# Editing a minibinder against a Rhizopus protein

The target is a reverse transcriptase zinc-binding domain-containing protein from Rhizopus, possibly just one domain of it.

Target sequence: MFSFNPNSQITNISPNNWKAFINSPMHHIPRNVWYRLLHKKLSTRANLHRIIPAKVDDDYCQLCKLPETEQHMLFTCIQKQDLWNAAFKKYLSNPKDPNCSSIFEDLSTLRLSKYYILHYHDKFTIYGFFATVIRFIWKAHWQQFFEQTPVVDEIVLNQIQKELLKLSAYNSLC

Starting binder: SEEKIEKALDLIIEILIEFGVDKEEIEENLDKISFLAELYLLYKEGKADIDIVEDFFDYLDASAGDYSMAEIFEEVFDELEN

The two are predicted to dock like this:
């Protein structure tokens, strides 16, 4: 039986979009994170509270006081929205002012054809772009969780820039 | 159990030192390692999905060179069952 998860979003992924995801070069960490997002297996505070309530005592994002769903964890939390907005402004020609709920839906269904990388940055793919932003937003989330230090947008955006430059250099050699 | 977690942490620390990890770095990450040990025990007891644990292994995989936290944890917890 291939249908192991009765999640309607998984059933809405076209075969071509799956092939593009599987075949696109990306770092293994964000590939794992994105795959867990597709299967609703991220370690949200709600999931951790259910599993280890002695260590995680509620479901709520400590900044936003809203339930920490996967959508909130990586996308609609105010700190995550600021990072997505800055990344889109710097690297994408369309859209320049993203709706982070829409980004969550599009990444959860692999419907990425509406996103266009600025011509000057055309040495990495849209999958490479989203994987890189996911990687460092997800890393910043866990750093804040464990160290209880504020997310510093400039640090995260510099990490994204450095990784995208590496992807650009690699693709230029191929 | 708390005793099993304490024994697991001692073994994990010992292995990390053998891999040449700086003692200060281990101490700075001890809370993360301890949290993951509790999650890993819950996974071994059938109370947590492996995906939850893998999220944290991916986070702790800081490209620390020649070791894998997942392999260390698997070995340590297998040893404790014997």
């Amino acid at each position: 039986m291939f249908s192991f998860n009765p999640n309607s979003q998984i059933t809405n992924i076209s075969p071509n979009n799956w092939k593009a995801f599987i075949n696109s070069p990306m770092h293994h960490i964000p590939r794992n994170v994105w795959y867990r997002l597709l299967h609703k297996k991220l370690s949200t505070r709600a999931n951790l509270h259910r599993i280890i309530p002695a260590k995680v005592d509620d479901d709520y994002c400590q900044l936003c006081k809203l339930p920490e769903t996967e959508q909130h964890m990586l996308f609609t939390c105010i700190q995550k929205q600021d990072l997505w907005n800055a990344a889109f402004k710097k690297y994408l020609s369309n859209p320049k002012d993203p709706n982070c709920s829409s980004i969550f839906e599009d990444l959860s269904t692999l419907r990425l054809s509406k996103y266009y990388i600025l011509h000057y940055h055309d040495k990495f793919t849209i999958y490479g772009f989203f994987a890189t932003v996911i990687r460092f937003i997800w890393k910043a989330h866990w750093q804040q969780f464990f160290e209880q230090t504020p997310v510093v947008d400039e640090i995260v955006l510099n990490q994204i820039q450095k990784e995208l430059l590496k992807l650009s250099a690699y693709n230029s050699l191929c | 159990s708390e005793e099993k977690i304490e024994k697991a942490l001692d073994l994990i620390i010992e292995i990390l030192i053998e891999f040449g990890v700086d003692k200060e770095e281990i101490e700075e990450n001890l809370d993360k390692i301890s949290f993951l040990a509790e999650l890993y025990l819950l996974y071994k007891e059938g109370k947590a999905d492996i995906d939850i644990v893998e999220d944290f292994f991916d986070y702790l995989d800081a490209s620390a060179g020649d070791y894998s936290m997942a392999e260390i944890f698997e070995e340590v917890f297998d040893e404790l069952e014997n």

The structures and binding effects described here, however believable, are computed and have not been measured.

## Step 1: Lys32 and Tyr59

The starting binder, our first reference, takes glutamate in place of Lys32, which touches target Phe146, and tryptophan in place of Tyr59, which lies against target Trp138, Lys139, Trp142 and Phe146. Computed binding goes down sharply. Both new residues keep those partners, and tryptophan adds a hydrogen bond to the Lys139 backbone, so the contacts leave the loss unexplained.

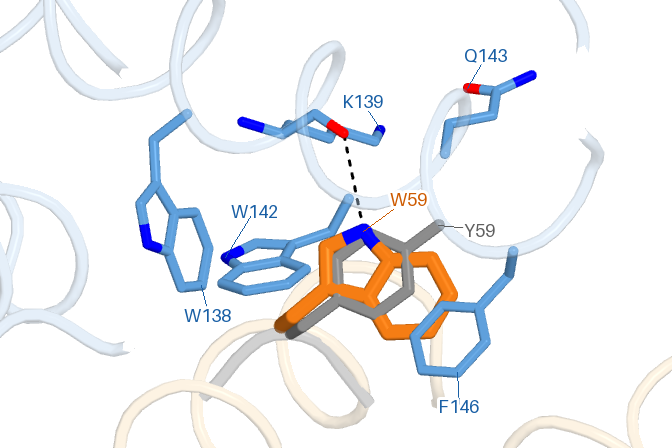
Binder Tyr59 (gray) and its tryptophan replacement (orange) beside target Trp138, Lys139 and Trp142 (blue). These views use one predicted model apiece and draw its polar contacts as dashes; a bond that most other predictions lack is treated as absent in the text.

## Step 2: Asp55 and Asp58

The edits are lysine in place of Asp55 and leucine in place of Asp58. Both aspartates form salt bridges with target Arg36. The pair is predicted to be very harmful, and no reliable bound arrangement emerges. Removing both acids and bringing a positive charge near the arginine probably turns attraction into repulsion.

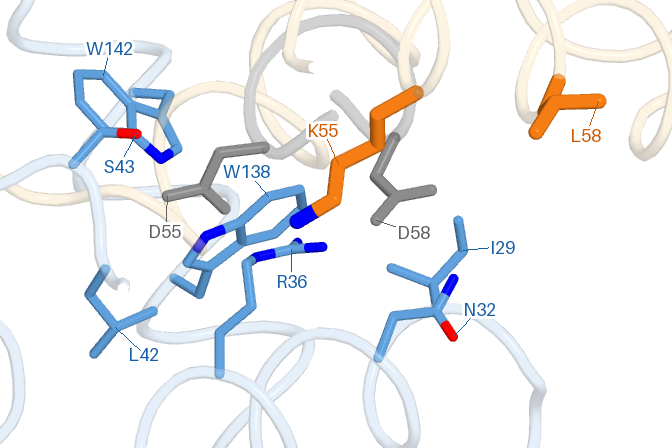
Binder Lys55 and Leu58, overlaid on the reference pose, near target Arg36 and Trp138.

## Step 3: Ile52 and Tyr59

Glutamate goes in place of binder Ile52, which touches target Ser43 and Ile51, and arginine in place of Tyr59, on the target's aromatic patch around Trp142. Computed binding falls a long way, leaving the binder's placement uncertain. Either charge may be a poor match for largely nonpolar neighbors.

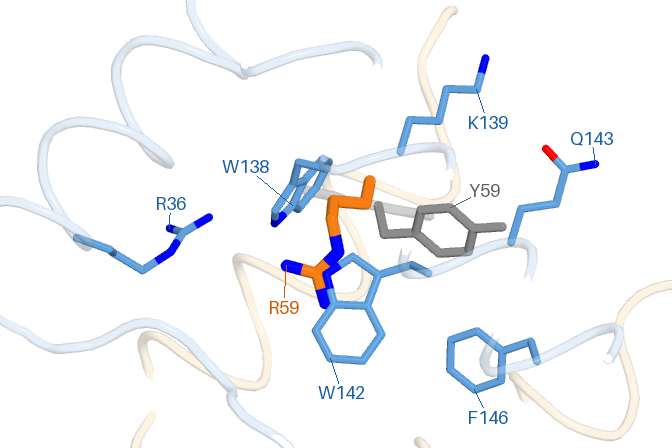
Binder Arg59, overlaid on the reference pose, near target Trp138, Lys139 and Trp142.

## Step 4: Phe35 and Phe56

This step puts methionine in place of Phe35 and tyrosine in place of Phe56. The first ring reaches target Ile52, Lys55, Val56, Phe145 and Phe146; the second, target Ser43, Leu48, Trp142 and Phe146. The predicted harm is large, with no dependable complex. Methionine may cover less surface than a ring, or tyrosine's hydroxyl may lack room.

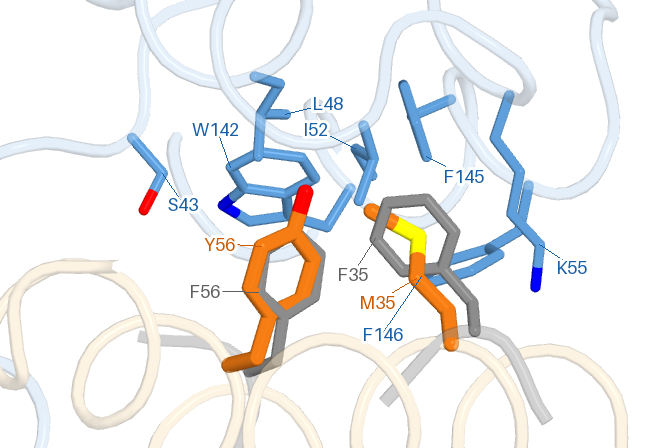
Binder Met35 and Tyr56 near target Leu48, Trp142 and Phe146.

## Step 5: Phe56 and Ala62

Next come leucine in place of Phe56, on target Ser43, Leu48, Trp142 and Phe146, and serine in place of Ala62, which has no lasting target contact. Computed binding goes up, and both edits enter the reference. Leucine keeps only Trp142 and Phe146, while serine finds no regular partner. A smaller nonpolar side chain may seat the helix better, though neither edit is tested alone.

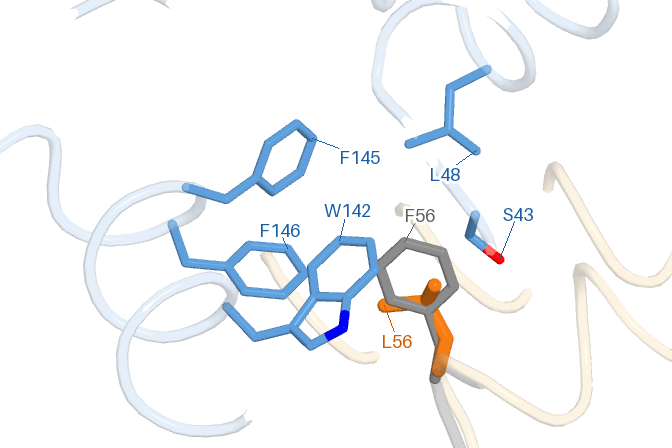
Leucine in place of binder Phe56, near target Leu48, Trp142 and Phe146.

## Step 6: Leu56 and Asp58

Tyrosine goes in place of Leu56, on target Trp142 and Phe146, and asparagine in place of Asp58, which pairs with target Arg36 and touches Ile29 and Trp138. This is predicted to be severely harmful. The new contacts are uncertain, but crowding at 56 and lost charge at 58 are both plausible causes.

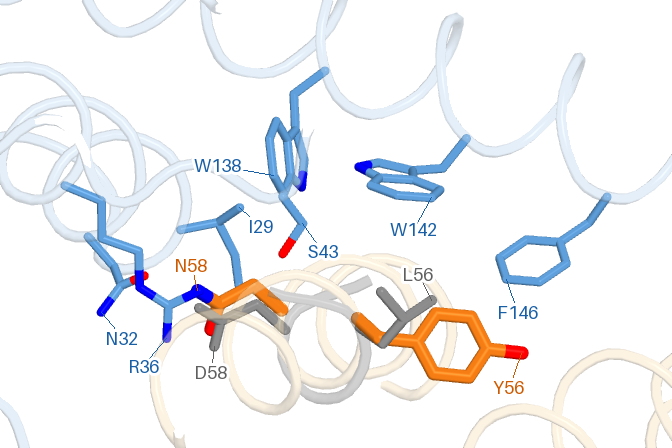
Binder Tyr56 and Asn58 near target Arg36, Trp138 and Trp142.

## Step 7: Asp49 and Glu71

The binder gets proline in place of Asp49, a loop residue salt-bridged to target Lys41, and aspartate in place of Glu71, which has no consistent target partner. Computed binding goes down. Proline touches target Ile51, but the bridge disappears. Binder Leu42 also loses target Ile51, and binder Ile52 its backbone hydrogen bond to target Ser43, suggesting that a stiffer loop shifts its neighbors.

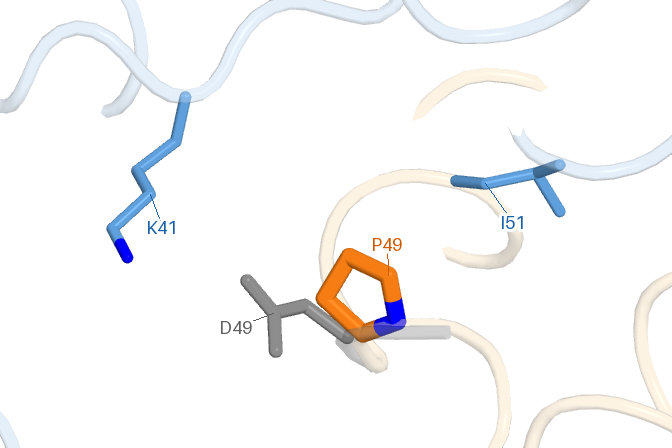
Proline in place of binder Asp49, near target Lys41 and Ile51.

## Step 8: Asp31 and Ile52

Leucine stands in place of Asp31, which grazes target Phe146, and methionine in place of binder Ile52, against target Ser43, Asn47 and Ile51. The combination is predicted to be harmful. Methionine keeps the backbone bond to Ser43 and reaches target Leu48, while binder Leu39 loses target Leu48 and Ile52. The longer side chain may displace Leu39, outweighing a new bridge from binder Lys32 to target Glu147.

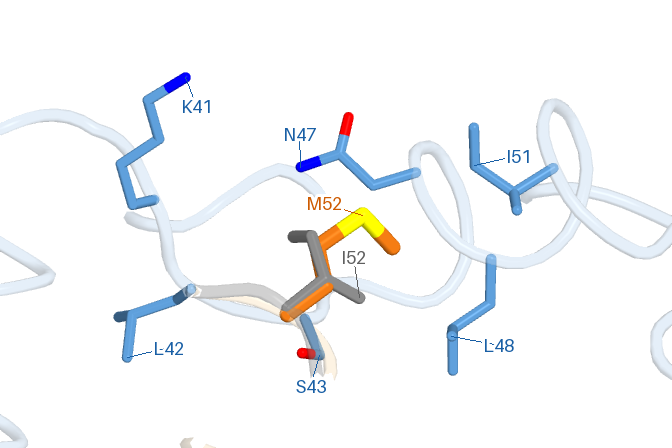
Methionine in place of binder Ile52, near target Asn47, Leu48 and Ile51.

## Step 9: Glu54 and Asp55

The edits are aspartate in place of Glu54, which brushes target Arg36, and proline in place of Asp55, which bridges to that arginine and hydrogen-bonds to target Ser43 and Trp138. Computed binding drops steeply, and the binder has no clear placement. Proline cannot supply those polar bonds and probably distorts the helix too.

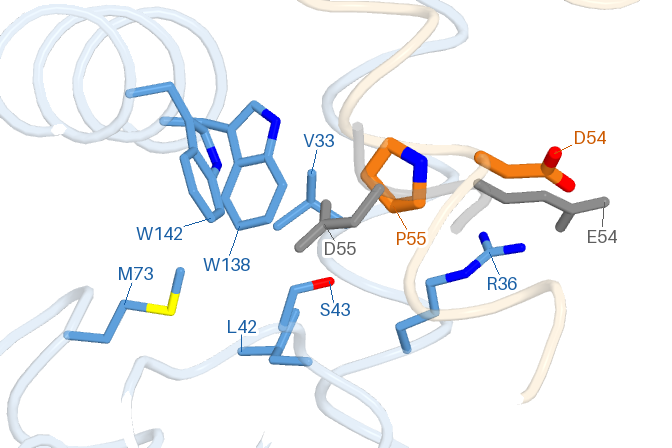
Binder Asp54 and Pro55 near target Arg36, Ser43 and Trp138.

## Step 10: Glu38 and Tyr59

Leucine comes in place of Glu38, the salt-bridge partner of target Lys55, and glycine in place of Tyr59, on the target's aromatic patch. Together they are predicted to be very harmful. Leucine touches target Ile52 and Lys55 without the bridge, glycine only skims the patch, and contacts shift elsewhere. Losing the ring likely leaves a gap, although the lost charge may also matter.

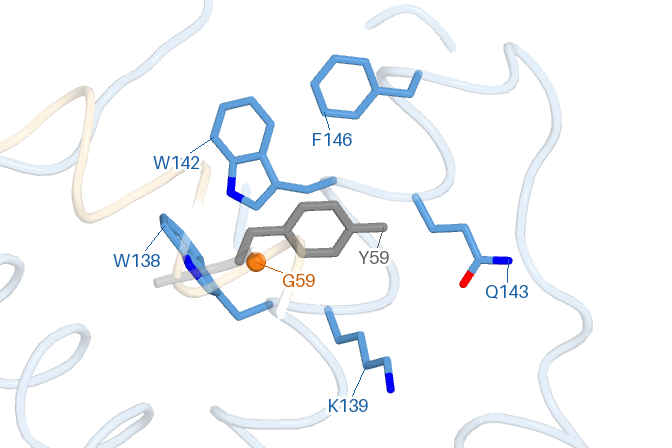
Glycine in place of binder Tyr59, near target Trp138, Trp142 and Phe146.

## Step 11: Asp31 and Asp55

This step tries glutamate in place of Asp31, at the edge of target Phe146, and asparagine in place of Asp55, bonded to target Arg36, Ser43 and Trp138. Computed binding goes far down. Glu31 makes no lasting contact. Asparagine still hydrogen-bonds to Ser43 and Trp138, but loses the salt bridge and the bond to Ser43's backbone. Because its shape resembles aspartate's, the missing charge is the likely cause.

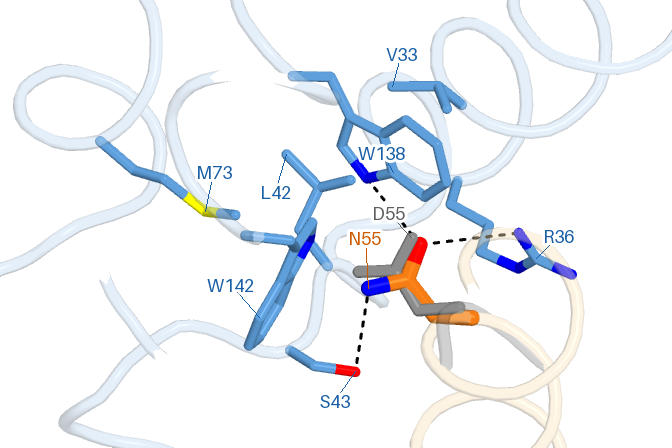
Asparagine in place of binder Asp55, near target Arg36, Ser43 and Trp138.

## Step 12: Phe35 and Asp55

Threonine goes in place of Phe35, whose target neighbors include Leu48, Val56 and Phe145, and phenylalanine in place of Asp55, paired with target Arg36. The edits are predicted to be highly harmful, and no trustworthy complex results. Threonine is probably too small for its hydrophobic site, while phenylalanine offers nothing to aspartate's polar partners.

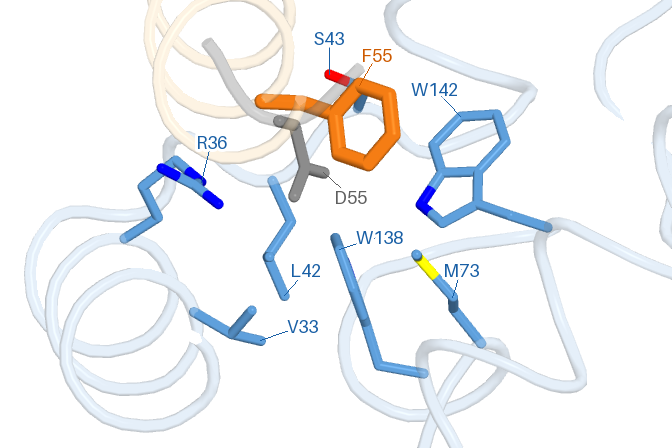
Binder Phe55, overlaid on the reference pose, near target Arg36, Ser43 and Trp138.

## Step 13: Ala48 and Asp51

The binder takes proline in place of Ala48, touching target Ile51, and glutamate in place of Asp51, touching target Lys41. A large fall in computed binding follows, with the bound geometry unresolved. Proline may bend the loop unfavorably, or the longer acid may fit poorly.

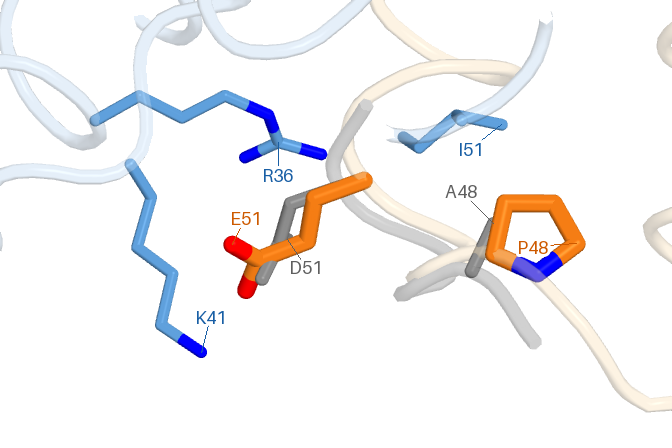
Binder Pro48 and Glu51 near target Arg36, Lys41 and Ile51.

## Step 14: Glu38 and Tyr59

Lysine goes in place of both Glu38, paired with target Lys55, and Tyr59, against target Lys139 and the aromatic patch. Computed binding goes down heavily, and the new contacts cannot be assigned. Each new lysine may be repelled by a target lysine, compounding the loss of the bridge and the ring.

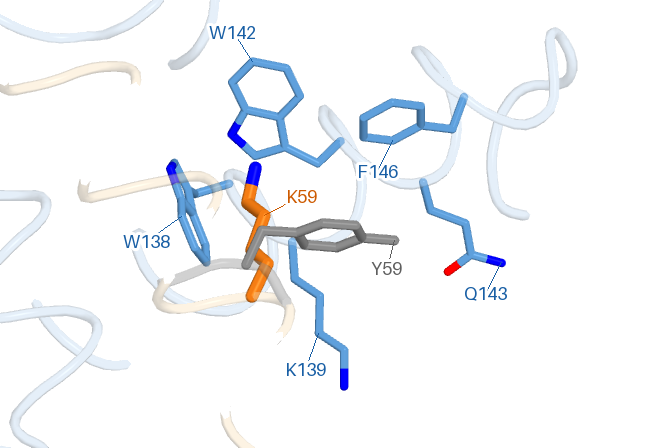
Binder Lys59, overlaid on the reference pose, near target Lys139 and Trp142.

## Step 15: Ile33 and Leu36

The edits are tyrosine in place of Ile33 and valine in place of Leu36; neither old residue consistently touches the target. The pair is predicted to be helpful and joins the reference. Neither new residue makes lasting contact either, but binder Lys32 gains a bridge to target Glu147, and binder Asp58 loses target Ile29. Repacking within the binder may be responsible, though the contacts do not settle this.

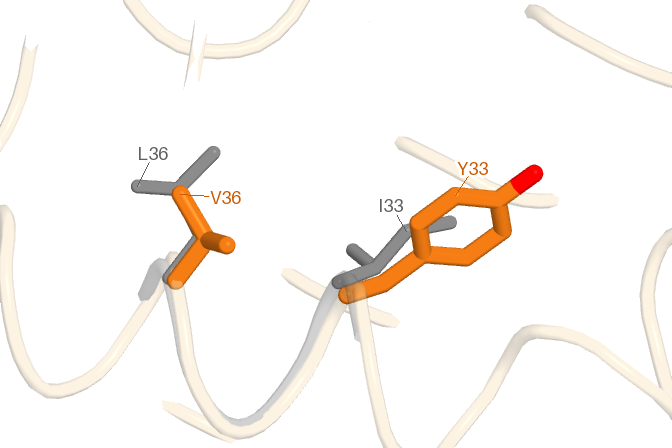
Tyrosine in place of binder Ile33 and valine in place of Leu36, with no target residue close enough to draw.

## Step 16: Leu42 and Glu54

Glutamine goes in place of both binder Leu42, on target Ile51 and Ile52, and Glu54, just reaching target Arg36. This is predicted to be roughly harmless, and the reference stays. Gln42 keeps Ile51 and Gln54 still brushes Arg36. Binder Glu38 loses its bridge and Asp58 its hydrogen bond to target Asn32, perhaps offset by added packing from binder Leu39, Asp49 and Asp55.

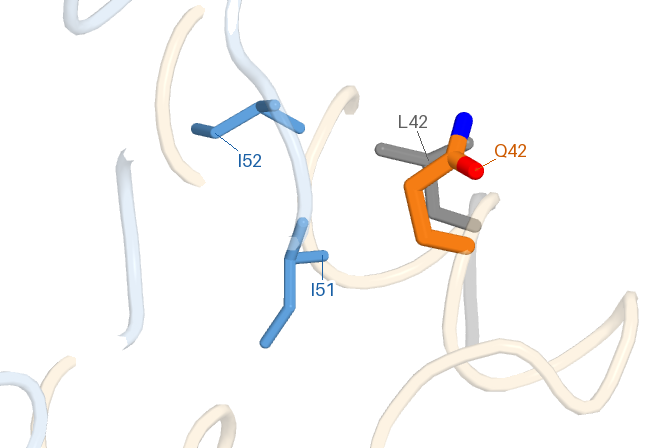
Glutamine in place of binder Leu42, near target Ile51 and Ile52.

## The final design and what the target wants

The best design carries Leu56 and Ser62 from step 5 and Tyr33 and Val36 from step 15. Its predicted binding is far better than the starting binder's, and its interface is modelled with confidence.

Final binder: SEEKIEKALDLIIEILIEFGVDKEEIEENLDKYSFVAELYLLYKEGKADIDIVEDLFDYLDSSAGDYSMAEIFEEVFDELEN

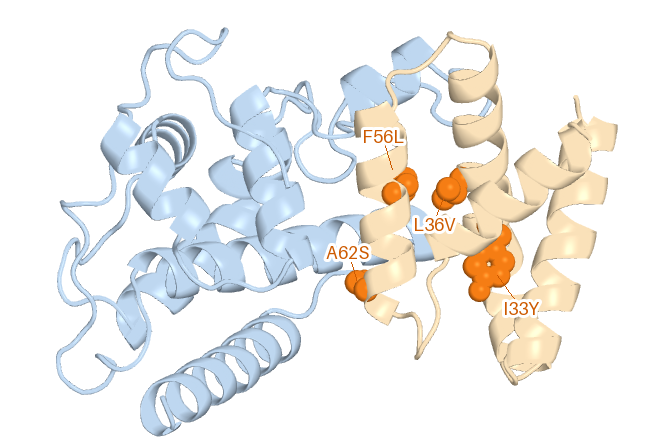
The final complex, with the target pale blue, the binder pale orange and the changed side chains as orange spheres.

The predictions favor aspartates at binder positions 55 and 58, facing target Arg36, with Asp55 also bonding to target Ser43 and Trp138. Around them they favor closely fitted nonpolar packing: phenylalanine at 35 against target Val56, Phe145 and Phe146, isoleucine at 52 beside target Ile51, and leucine at 56 and tyrosine at 59 on the aromatic patch. Binder Lys32, Glu38 and Asp49 complement target Glu147, Lys55 and Lys41, respectively, though the Glu38 bridge appears dispensable.

They disfavor removing the binder's central acids, placing lysine, arginine or glycine at 59, enlarging 56 to tyrosine, and introducing proline at 48, 49 or 55. Because the edits come in pairs, each preference for a single position remains an inference.